A binder for this N-acetyltransferase from Latilactobacillus faces a surface where aromatic rings and prolines sit among acidic side chains and histidines. The chemical problem is to cover the greasy parts without leaving the polar groups cut off from both water and a partner.

Target sequence: MQPKLVVDQHIHLQPVTEADAPALFQLVDQNRVNLDTWLPWVGDIESVADELGFLKYAQQQMANQELWMATIWDDHQLVGTIDVHNIDDLNRAGEVGYWLDEAFRGRGVMHRALAAIEQYAASELELDQLSIIAAHENVASQQVALKAGYRAVETVSGVTSVSHQPQDATRYQKQLGGM

Starting minibinder, 63 residues: MLTIEEKKEKAKKYMKFSEEIDDAFVDVYLLYGVDFSDEEQVLNAYYEWRFNGGKPNPLKKKR

All structures and outcomes here were computed, and none was measured. In each round, a script mutated the best design so far, called the parent.

## Round 1: R50Q and F51V

R50Q with F51V scored far below the parent. Both sat in the binder's third helix, where R50 had rested against target W41 and F54 and formed a salt bridge with target E51. F51 had reached target F54, L67, M69, D83 and H85. The variant could not be placed reliably on the target, and either mutation could have been responsible.

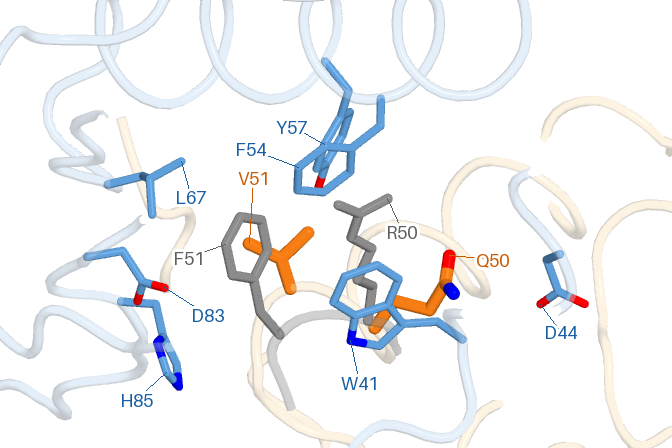
R50Q and F51V laid onto the parent's pose near target W41, F54 and H85, with old side chains gray, new ones orange and target residues blue. In every panel, a dashed line is a polar contact in that particular model; a bond that most other predictions lack is treated as absent in the text.

## Round 2: Y47F and K60E

The variant carrying Y47F and K60E scored below the parent. Y47, in the third helix, had lain across target G53, F54 and Y57, and phenylalanine removed only its hydroxyl. Loop residue K60 had hydrogen-bonded to target Q61 and paired with target E66, which a glutamate might repel. No dependable pose emerged to distinguish these effects.

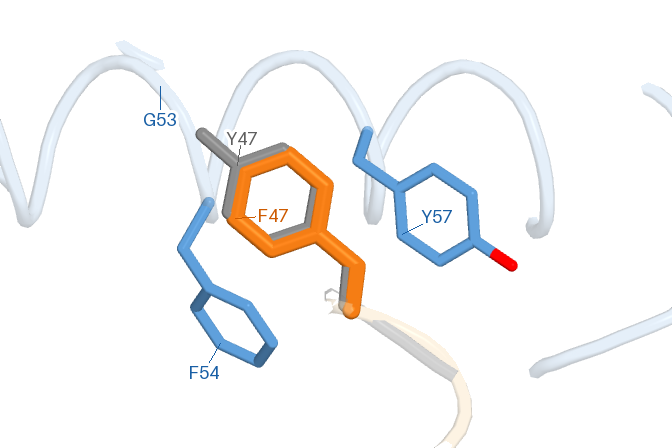
Y47F beside target G53, F54 and Y57.

## Round 3: W49L and R50S

Together, W49L and R50S scored below the parent. These third-helix neighbors had both touched target W41, with the binder's tryptophan also covering target P40. Smaller side chains plausibly left that patch exposed, and serine could not replace arginine's salt bridge, though the new binding geometry was uncertain.

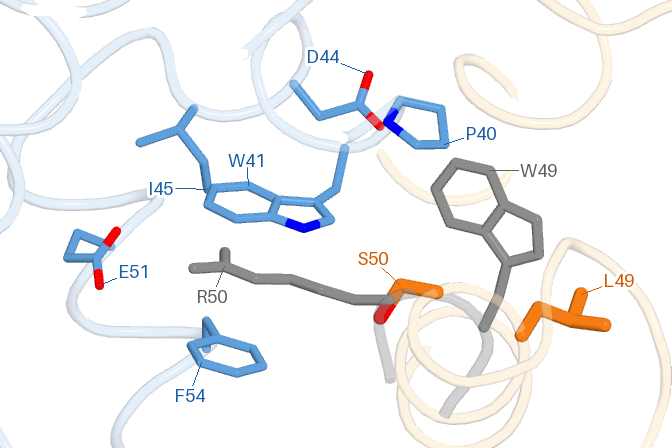
W49L and R50S near target P40, W41, E51 and F54.

## Round 4: F17K and F51Q

F17K and F51Q put the score far below the parent's. F17, in a binder loop, had contacted target D44, partly through a backbone hydrogen bond. Glutamine at binder position 51 may have been a poor match for the greasy target residues F54, L67 and M69, but no trustworthy pose was available to check this.

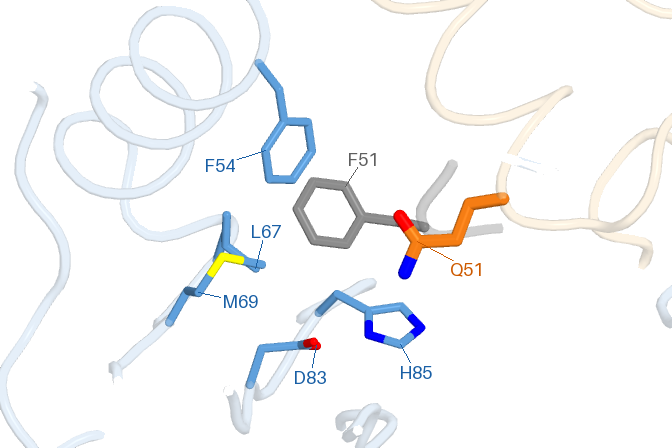
F51Q among target F54, L67, M69, D83 and H85.

## Round 5: R50M and K60Y

With R50M and K60Y, the design scored below the parent. Each mutation removed a positive charge that had paired with a target glutamate, E51 and E66 respectively. Methionine can mimic arginine's greasy stalk but not its charged tip, which may have contributed. The variant's placement remained unresolved.

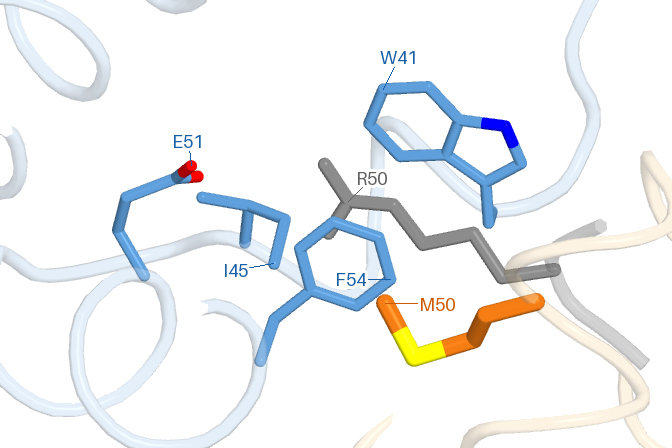
R50M beside target W41, I45, E51 and F54.

## Round 6: K16G and F17I

K16G plus F17I scored about level with the parent and was not kept. Both loop residues had touched target D44, and K16 had formed a salt bridge with target D50. Neither replacement held a consistent contact. The binder shifted, bringing its M1 against target A49 and D50 and its K10 against target D44, perhaps offsetting the losses.

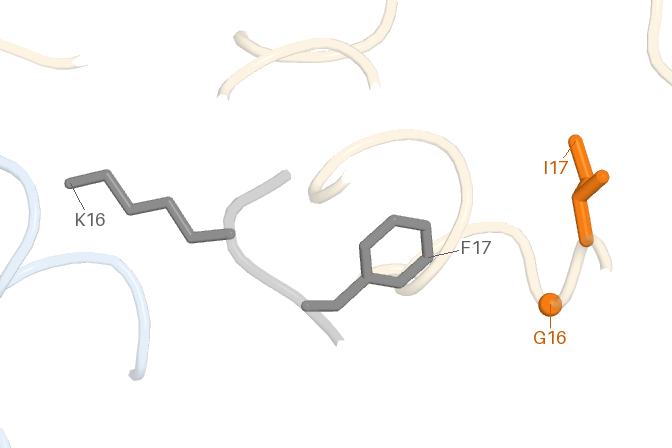
K16G and F17I, with the parent laid onto the new pose and no target residue close enough to draw.

## Round 7: Y47S and R50I

Combining Y47S and R50I gave a score far below the parent's. Serine lacked the ring that had covered target G53, F54 and Y57, while isoleucine lacked the charge to pair with target E51. No clear pose was found, possibly because two supports on one face of the third helix went at once.

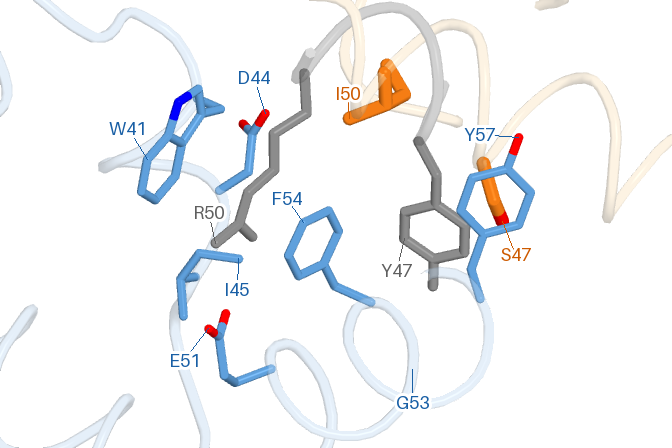
Y47S and R50I laid onto the parent's pose near target W41, E51, F54 and Y57.

## Round 8: G53A and K60I

The loop mutations G53A and K60I scored roughly even with the parent, which stayed in place. Binder position 53 only grazed the target before and after. Isoleucine gave up the links to target Q61 and E66, while a shifted pose brought binder K55 against target I133. The lysine at position 60 therefore looked dispensable, at least in this pairing.

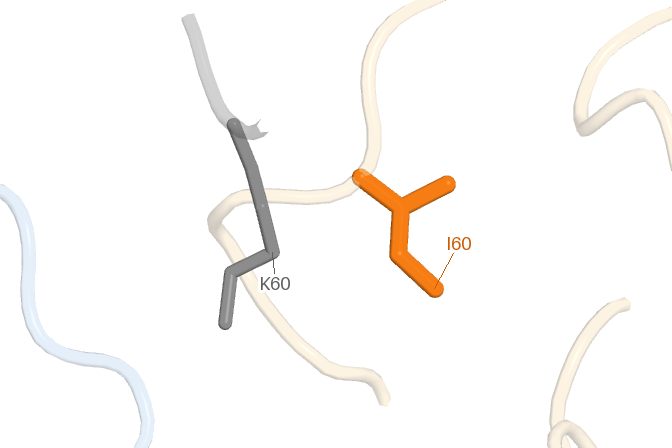
K60I, with the parent laid onto the new pose and no target residue within drawing range.

## Round 9: E20S and R50M

E20S alongside R50M scored below the parent. E20, in the binder's second helix, had leaned on target H164, and methionine again removed the charge facing target E51. The pose was uncertain, but a second drop with R50M suggested that the arginine mattered.

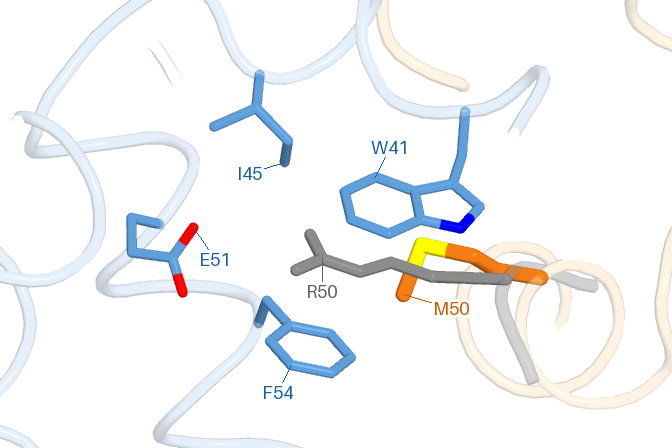
R50M with target W41, I45, E51 and F54 around it.

## Round 10: K16G and F51A

K16G and F51A scored above the parent, and both were carried forward. Glycine lost the contacts with target D44 and D50. Alanine let go of target L67, M69 and D83, yet still touched target F54 and kept the backbone hydrogen bond to target H85. As the pose shifted, binder N52 gained a hydrogen bond to that histidine and binder K55 met target I133.

A small side chain may have let the helix settle differently, although the pair shared the credit. Since the phenyl ring could go, its loss alone seemed unlikely to explain rounds 1 and 4.

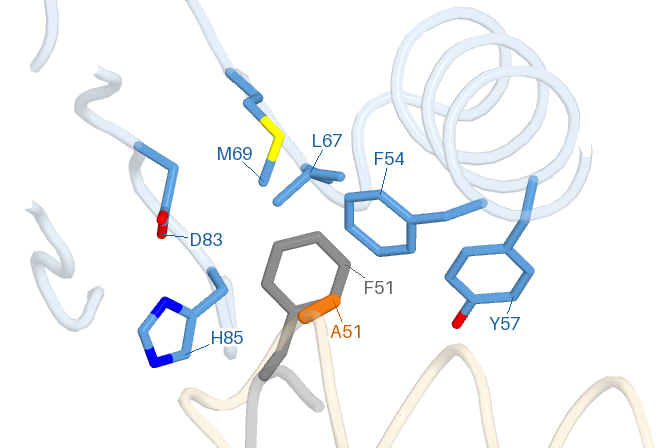
F51A near target F54, L67, M69, D83 and H85.

## Round 11: Y47E and R50K

Against the new parent, Y47E with R50K scored far below. Glutamate put a charge where a ring had met target F54 and Y57. Lysine preserved the positive charge at binder position 50, but lacked arginine's flat tip, which suits aromatic neighbors such as target W41. Either could have hurt, and the complex could not be modelled with confidence.

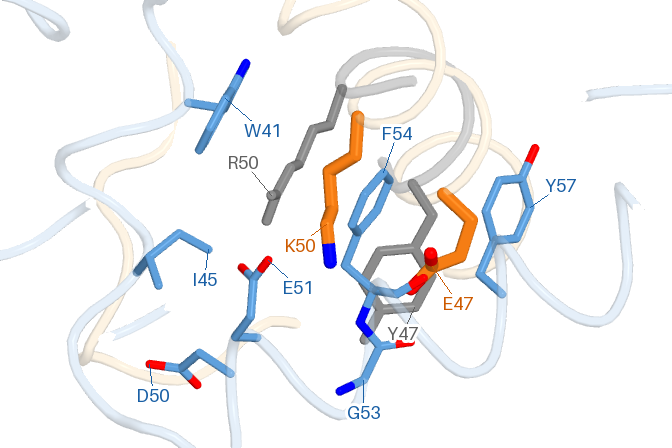
Y47E and R50K laid onto the parent's pose near target W41, E51, F54 and Y57.

## Round 12: F17M and Y47H

The pairing of F17M and Y47H scored far below the parent. Binder F17 had been touching target D44 and D50. Histidine kept a ring at binder position 47, but a smaller, more polar one that probably suited target F54 and Y57 less well. No reliable placement emerged.

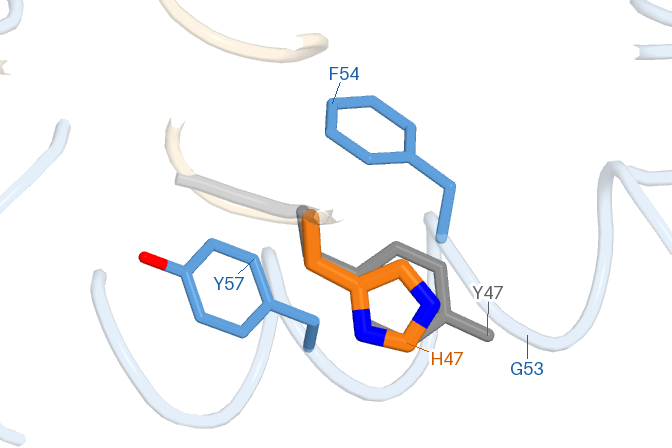
Y47H laid onto the parent's pose beside target G53, F54 and Y57.

## Round 13: M15H and Y47K

M15H and Y47K left the score far below the parent's. Binder loop residue M15 had only brushed target D50, so exchanging the well-packed tyrosine for a flexible, charged lysine was the likelier cause. Again, the pose was undetermined.

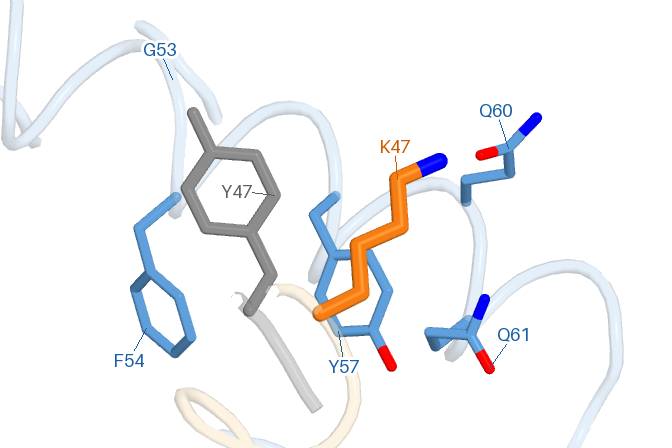
Y47K laid onto the parent's pose near target G53, F54, Y57, Q60 and Q61.

## Round 14: G16K and D22I

G16K and D22I scored far above the parent, and this variant replaced it. Where glycine had made no lasting contact, the restored lysine formed a backbone hydrogen bond to target D44 and a salt bridge with target E46, a good match for this acidic stretch. In the second helix, D22I gave up a hydrogen bond to target H164 and found no stable partner.

Nearby, binder F17 gained a backbone hydrogen bond to target H164, and binder I21 reached target P40. Both mutations made the binder's net charge more positive, which may have helped, but their contributions could not be separated.

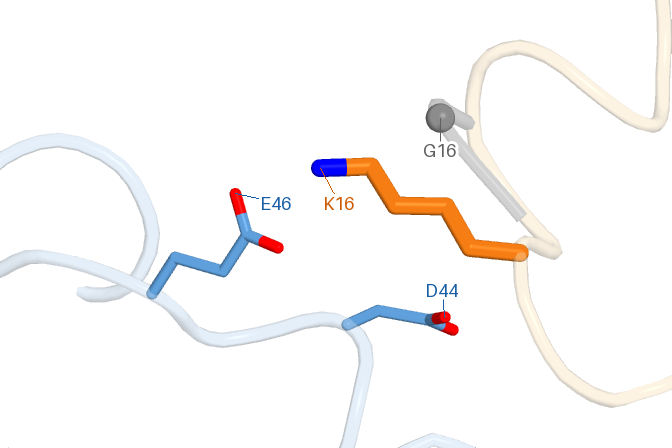
G16K near target D44 and E46, with the parent laid onto the new pose.

## Round 15: M15Q and F17T

The design with M15Q and F17T scored above the parent, and both mutations were kept. Binder position 15 merely skimmed target D44 in either form. F17 had touched target G43 and made a backbone hydrogen bond to target H164; threonine both hydrogen-bonded to that histidine and nestled against it. Binder S18 also engaged it, suggesting that a smaller, polar residue helped the loop fit there.

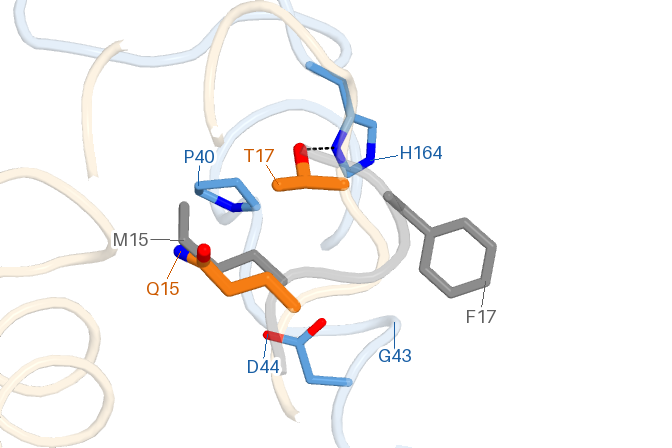
M15Q and F17T near target P40, G43, D44 and H164.

## The resulting design

The round 15 variant was the best overall, scoring far above the start with a confidently predicted interface. It carried M15Q, F17T, D22I and F51A, with K16 back in place.

Final sequence: MLTIEEKKEKAKKYQKTSEEIIDAFVDVYLLYGVDFSDEEQVLNAYYEWRANGGKPNPLKKKR

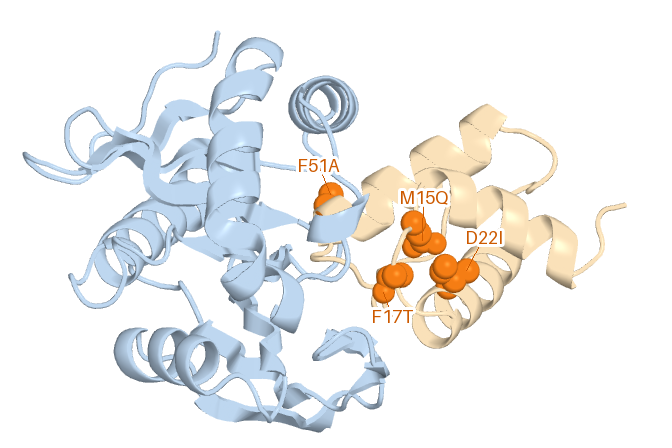
The whole final complex, with the target pale blue, the binder pale orange and side chains that differ from the start as orange spheres.

## What this target wants

The predictions favored a binder helix presenting tyrosine at position 47 to target G53, F54 and Y57, tryptophan at 49 to target P40 and W41, and arginine at 50 to target W41, F54 and E51. Alanine sufficed at binder position 51, beside an N52 that hydrogen-bonded to target H85 and N86.

Around that core, they favored lysines near target acids, with binder K16 by D44 and binder K55 by E95, and small hydroxyl-bearing residues at binder positions 17 and 18 against target H164.

Above all, the predictions argued against replacing binder Y47 or R50. Although those mutations always came paired with another, every variant that changed either residue scored below its parent, even with a substitute as similar as phenylalanine or lysine.